Mutating a nanobody against RNA polymerase subunit epsilon

The site on DNA-directed RNA polymerase subunit epsilon from Lactobacillaceae posed a problem of mixed chemistry: aromatic and aliphatic side chains lay among charges of both signs, so a binder had to cover nonpolar surface without stranding polar groups. All structures and binding changes here were computed predictions, not measurements.

Target sequence: MIYKVLYQPNPQENPKRESTKSLYLNANTEAEVRDLIRDNTSYTVEYIQPLAGKHLEFEQKEPGFKITEFK

Starting nanobody: EVQVVESGGGLVQPGGSLRLSCAASGFPSPFSDFIVGWYRQAPGNQHERVAIIFPNGSTKYPDSVKGRFTISRDNAKNTGYLQMNSLKSEDTAVYYCATEDVYRSSGGGEYWGQGTQVTVSS

Here is the predicted structure of the unmutated complex.
Amino acid sequence: MIYKVLYQPNPQENPKRESTKSLYLNANTEAEVRDLIRDNTSYTVEYIQPLAGKHLEFEQKEPGFKITEFK
Amino acid sequence: EVQVVESGGGLVQPGGSLRLSCAASGFPSPFSDFIVGWYRQAPGNQHERVAIIFPNGSTKYPDSVKGRFTISRDNAKNTGYLQMNSLKSEDTAVYYCATEDVYRSSGGGEYWGQGTQVTVSS
């Protein structure tokens, strides 16, 4: 399942309008998404949204859409 | 037409309380799909996020306001709220409501109000 993850890349800064970023992960559960982010990044997770159906199709059409892969 | 309108600002003494409202209308998707955030800017400072509420109801606050500010939403009324208690002079700023469609629809998904002034003065 594809998850959209909203995150802050700098955990020490007070969030600003332009500081919230998104990435996309393929995972089986929200808990797995949190583990992947914790284990592979220093990001602070803001929100996790599962994507399916028309929402996923819309996001996949955007330029620069890509699934983030961790080793 | 999409509109986001803040209200409830004003002049208050230190230790006082204010409740801000953020009325949304004309959104191209359900208000319940939007993230609602409150930001403030004092002269000479950058914007600071003071509260955010996500579609699942979860909230986040910076330490500077935690325990004093409470964000909430009423999706049936397309309205977000910020309850500000124990106000301090350093809370003086223009407060903005910002909304963002979590799915980022093709028409853009971020809408800001024009701001409401909050002044805490003894």

Numbering ran sequentially along each chain, without an antibody scheme. Each variant was made from the best nanobody so far, called the parent, and compared with it.

1. The nanobody received isoleucine in place of Val102 and serine in place of Gly107, both in CDR3. Val102 touched target Tyr47 and hydrogen-bonded through its backbone to Lys4; Gly107 had no lasting contact. The complex was predicted to form as readily as before, and the parent stayed. Ile102 additionally reached target Leu6 and Gln49, but binder Lys60 lost a hydrogen bond, perhaps offsetting this.

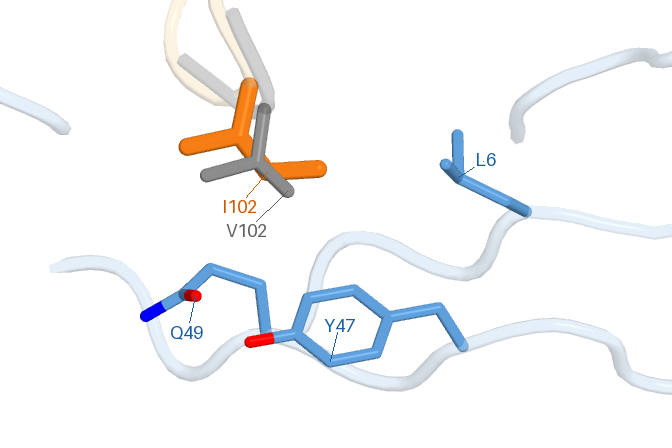
Isoleucine (orange) in place of Val102 (gray), with target Leu6, Tyr47 and Gln49 (blue). The close-ups each come from a single predicted structure, whose polar contacts are dashed; the text follows the consensus of the predictions, so the two can differ.

2. CDR2 took valine in place of Phe54 and aspartate in place of Asn56; CDR3 took tyrosine in place of Arg104 and lysine in place of Ser105. Phe54 lay against target Glu46 and Tyr47, Asn56 against Tyr47, and the other two grazed Phe58. The bottom line was poorer predicted binding. The model could not place this variant reliably, leaving loss of the Phe54 ring as one possible cause.

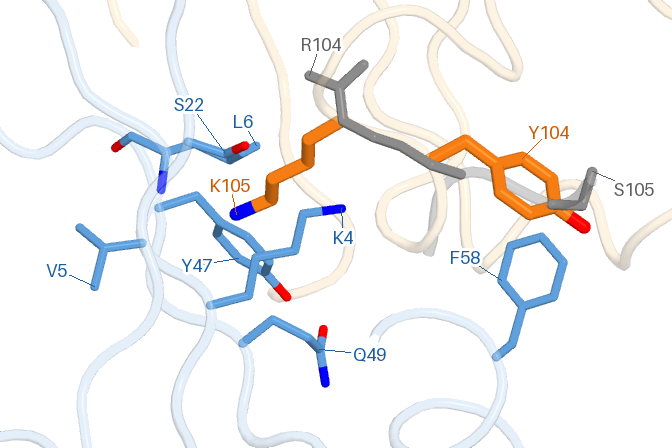
Tyrosine in place of Arg104 and lysine in place of Ser105, overlaid on the parent's pose near target Lys4 and Phe58.

3. CDR3 received phenylalanine in place of Tyr103 and histidine in place of Ser105. Tyr103 rested on target Gln49, Leu51 and His55, hydrogen-bonding to Gln49; Ser105 grazed Phe58. With both mutations, modelled binding was stronger, and this variant became the parent. Phe103 kept the packing without the hydrogen bond, while His105 settled against target Phe58. Either ring could have supplied the gain.

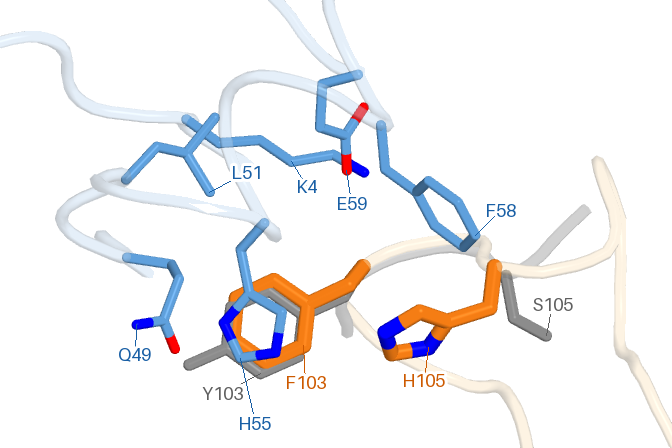
Phenylalanine in place of Tyr103 and histidine in place of Ser105, with target Gln49, Leu51, His55 and Phe58.

4. This variant carried histidine in place of Asp101, tyrosine in place of Phe103, and serine in place of both Arg104 and His105. Asp101 had no steady partner, Arg104 sat near the like-charged target Lys4, and the rings touched target Leu51 and Phe58, respectively. The complex was expected to be less stable. No dependable structure emerged to explain why.

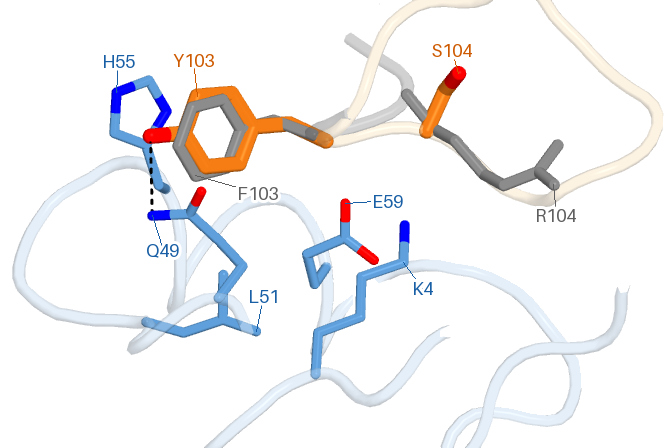
Tyrosine in place of Phe103 and serine in place of Arg104, with target Lys4, Gln49 and Leu51.

5. The mutations were arginine in place of Phe54, which covered target Glu46 and Tyr47, and aspartate in place of CDR3's Glu100, which salt-bridged target Arg17. The variant showed a large loss in predicted affinity. Its placement was uncertain, but arginine may have replaced the ring's nonpolar packing poorly, despite the nearby acid.

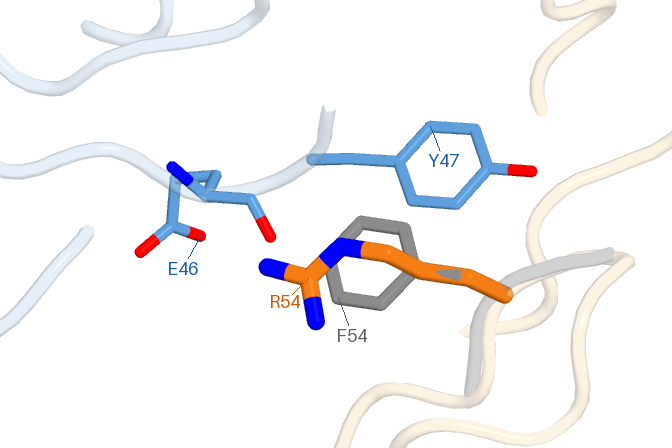
Arginine in place of Phe54, overlaid on the parent's pose beside target Glu46 and Tyr47.

6. Next came valine in place of Pro55, valine in place of Phe103, asparagine in place of Arg104 and tryptophan in place of His105. The old residues adjoined target Tyr47, Leu51, Lys4 and Phe58, respectively. The complex was predicted to form far less readily. No clear binding mode remained; shrinking residue 103 was one plausible contributor.

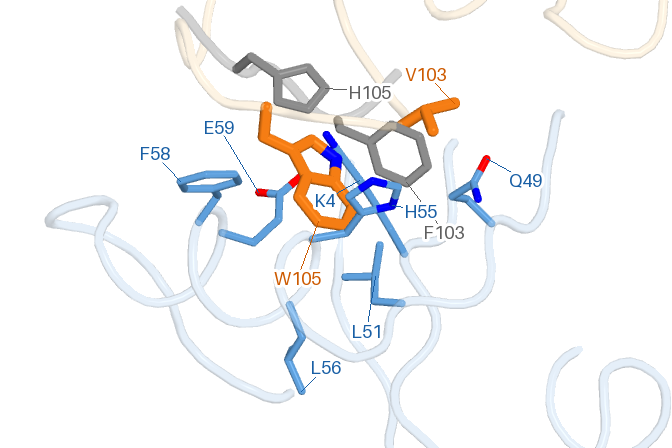
Valine in place of Phe103 and tryptophan in place of His105, with target Leu51, His55 and Phe58.

7. The nanobody took alanine in place of Phe54, isoleucine in place of Val102, aspartate in place of His105 and glutamine in place of Glu110. The first two had touched target Tyr47, His105 met Phe58, and Glu110 salt-bridged Arg17. The computed result was much poorer binding, with contacts unresolved. Since Ile102 had been tolerated earlier, the lost rings or altered charges seemed likelier causes.

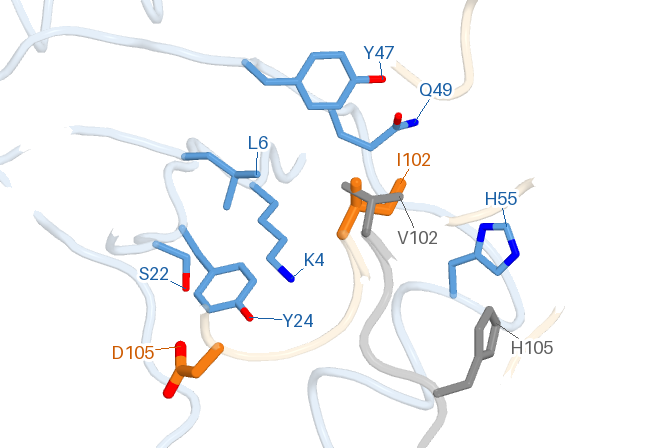
Isoleucine in place of Val102 and aspartate in place of His105, with target Lys4, Tyr24 and Tyr47.

8. Serine went in place of both Arg104, near target Lys4, and His105, against target Phe58. Predicted binding was about the same as for the parent, which was retained. The Ser104 backbone hydrogen-bonded to Lys4, and Ser105 touched target Glu62. This suggested that variant 4 had suffered from its mutations at 101 or 103.

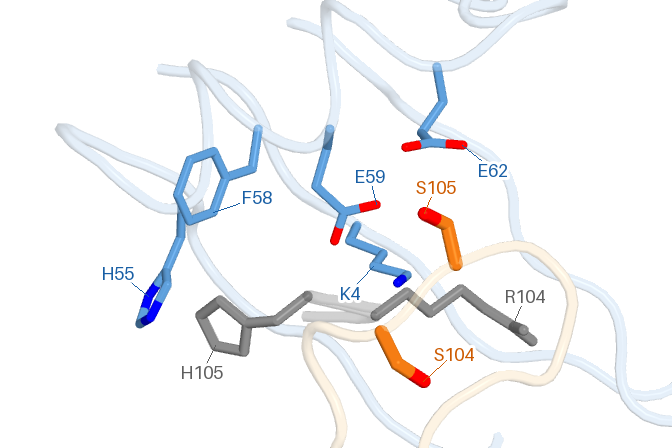
Serine in place of Arg104 and His105, with target Lys4, Phe58 and Glu62.

9. CDR2 received glutamate in place of Pro55, glutamine in place of Asn56, and glycine in place of both Ser58 and Lys60. The first three bordered target Tyr47, Ser58 only lightly; Lys60 touched target Glu46 and hydrogen-bonded to the Val45 backbone. The complex was expected to be far less stable. Its geometry was unreliable, though the glycines may have loosened the loop.

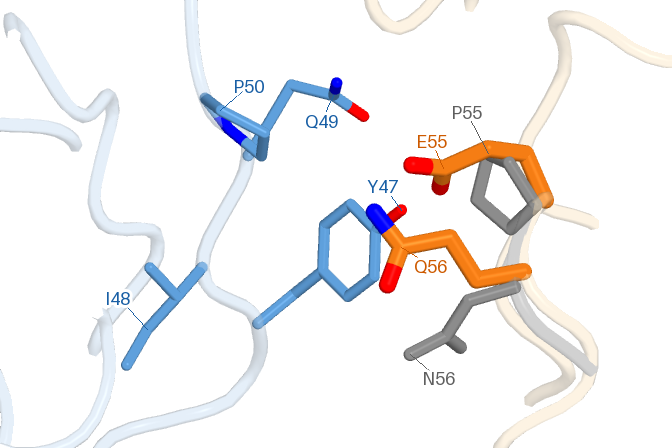
Glutamate in place of Pro55 and glutamine in place of Asn56, overlaid on the parent's pose near target Tyr47 and Gln49.

10. Arginine in place of Phe54, the partner of target Glu46 and Tyr47, accompanied glutamine in place of Glu110, the partner of target Arg17. Predicted affinity fell sharply, and no trustworthy arrangement was found. Losing the ring, the salt bridge or both could have been responsible.

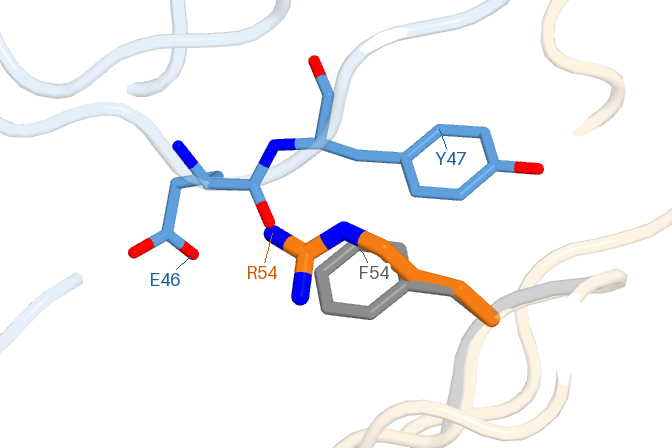
Arginine in place of Phe54, superimposed on the parent's pose with target Glu46 and Tyr47.

11. This variant had serine in place of Phe54 and arginine in place of Phe103. The former ring covered target Glu46 and Tyr47, the latter Gln49, Leu51 and His55. The modelled complex formed far less readily. It had no settled orientation, plausibly because both patches had lost their nonpolar cover.

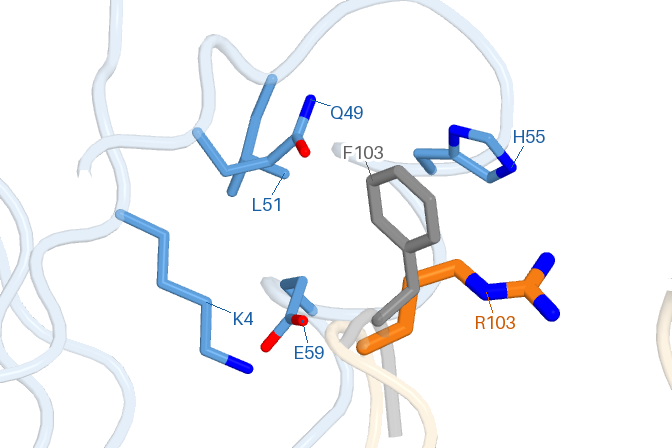
Arginine in place of Phe103, overlaid on the parent's pose near target Gln49, Leu51 and His55.

12. The sole mutation was tryptophan in place of Glu100, which lay against target Arg17 in a salt bridge. The verdict was improved predicted binding, and the variant became the parent. Trp100 also packed against Arg17, possibly gaining a cation–π interaction at less desolvation cost. Elsewhere, the binder's Arg49 backbone hydrogen-bonded to target Asn14, and Arg104 no longer crowded target Lys4.

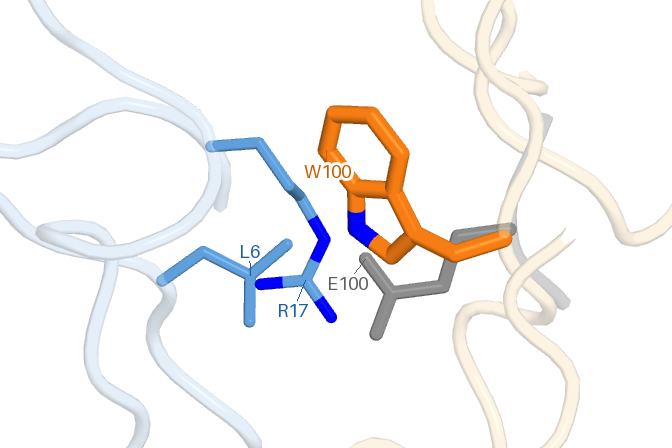
Tryptophan in place of Glu100, with target Leu6 and Arg17.

13. CDR3 took leucine in place of Gly107, which lacked a steady contact, and aspartate in place of Glu110, which paired with target Arg17. Modelled binding stayed about level, so the parent stood. Leu107 reached target Arg17 and Glu18, while Asp110 kept the salt bridge but lost packing, perhaps an even trade.

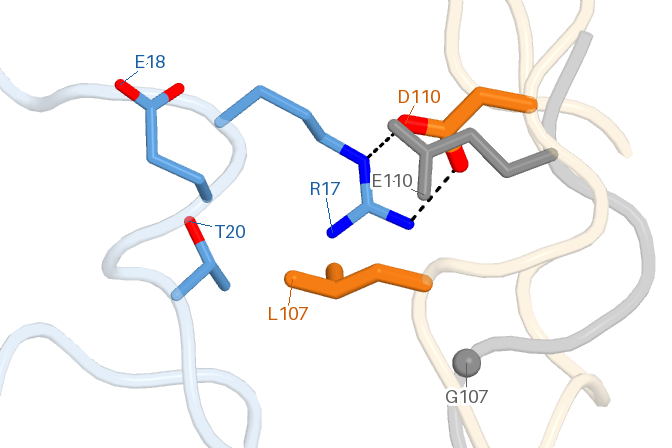
Aspartate in place of Glu110 and leucine in place of Gly107, with target Arg17, Glu18 and Thr20.

14. The nanobody acquired phenylalanine in place of Ser29, in CDR1, and tyrosine in place of Asp101. Neither old residue consistently touched the target. The complex was expected to be more stable, and both mutations were carried forward. The contacts did not explain this: Phe29 found no steady partner, Tyr101 only brushed target His55, and binder Arg49 and Lys60 lost polar contacts.

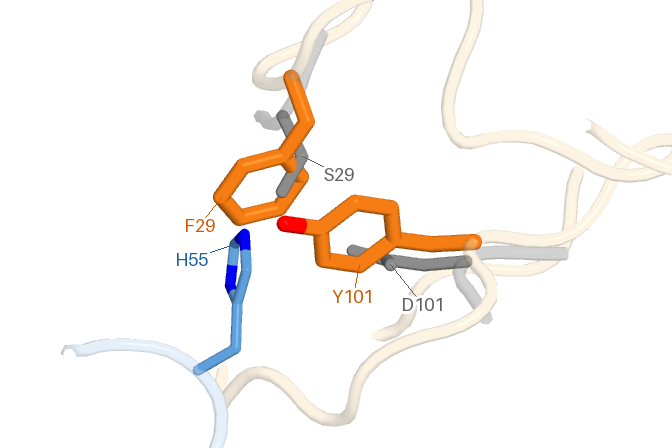
Tyrosine in place of Asp101 and phenylalanine in place of Ser29, with target His55.

15. The mutations were valine in place of Asn56, aspartate in place of Trp100, isoleucine in place of Val102 and tryptophan in place of Ser106. Asn56 and Val102 touched target Tyr47, Trp100 touched Arg17, and Ser106 had no regular partner. The variant lost predicted affinity. Val56 and Ile102 preserved their contacts, Asp100 salt-bridged Arg17, and Trp106 reached target Leu6, Arg17 and Thr20. These additions may not have repaid the removal of Trp100.

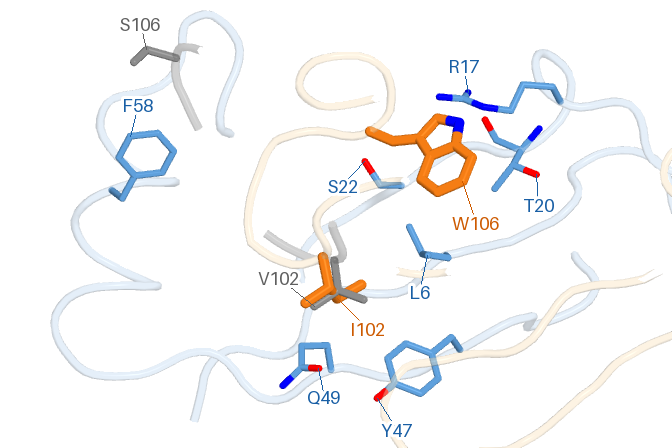
Isoleucine in place of Val102 and tryptophan in place of Ser106, with target Leu6, Arg17, Thr20 and Tyr47.

16. CDR2 took tyrosine in place of Pro55, which touched target Tyr47, and histidine in place of Lys60, which touched target Glu46. The complex was predicted to form much less readily. New contacts could not be assigned, but every variant lacking Pro55 had fared badly, suggesting that proline shaped this loop.

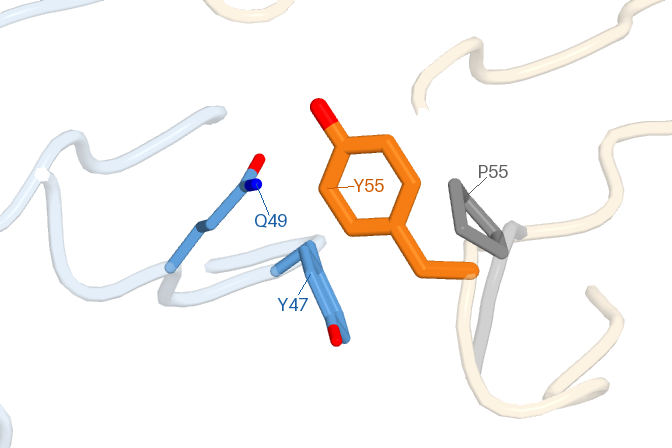
Tyrosine in place of Pro55, with target Tyr47 and Gln49.

17. This variant combined leucine in place of both Lys60 and Val102, serine in place of Arg104 and aspartate in place of Glu110. The old residues touched target Glu46, Tyr47, Phe58 and Arg17, respectively. It gained predicted affinity and became the parent. Both leucines preserved their contacts, Asp110 kept the salt bridge, and Ser104 hydrogen-bonded to target Lys4 and Glu62. Binder Phe29 now reached target Phe58 and Phe54 reached Leu6, while Pro55 left Tyr47. Ser104 and Asp110 had appeared in neutral variants, so the leucines or the combination may have mattered.

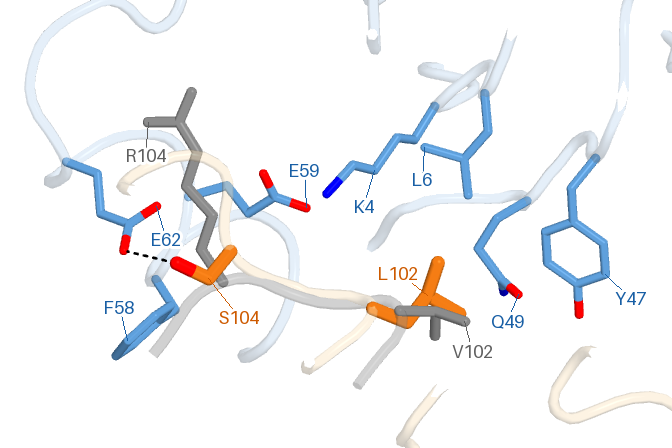
Leucine in place of Val102 and serine in place of Arg104, with target Lys4, Tyr47, Gln49 and Glu62.

Variant 17 was the best overall, with far better predicted binding than the start.

Final sequence: EVQVVESGGGLVQPGGSLRLSCAASGFPFPFSDFIVGWYRQAPGNQHERVAIIFPNGSTLYPDSVKGRFTISRDNAKNTGYLQMNSLKSEDTAVYYCATWYLFSHSGGGDYWGQGTQVTVSS

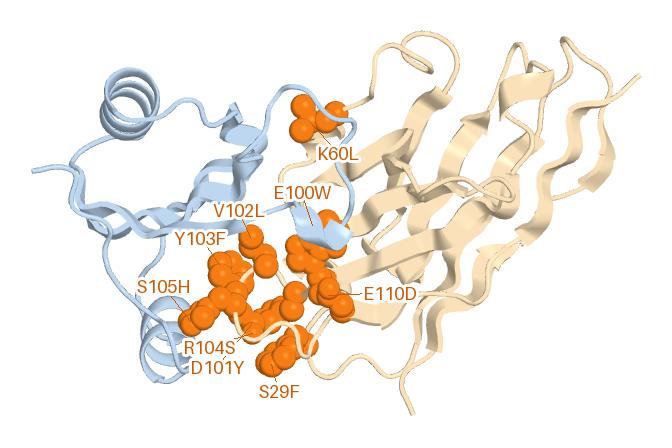
The final complex, with the target pale blue, the binder pale orange and the mutated side chains as orange spheres.

The predictions favored nonpolar cover for the target's strands: binder Phe54 over Leu6, Glu46 and Tyr47, an aliphatic residue at 102 over Tyr47 and Gln49, and Phe103 over Gln49 and the adjoining Leu51 and His55. Target Arg17 was best served by Trp100, the only mutation tested alone, alongside an acid at 110 and framework Tyr39 and Trp112. Polar contacts completed the final model: binder Arg49 paired with target Glu46, the CDR3 backbone bonded to Lys4, and residues 104 to 106 bonded to Glu62. Binder His105 also reached target Tyr24, Glu59 and Phe65, although serine had been tolerated there earlier.

The predictions disfavored small or charged replacements for Phe54 and Phe103, removal of Pro55, and a return to an acid at 100, though those losses all came from combined mutations. Extra contacts alone did not ensure better predicted binding.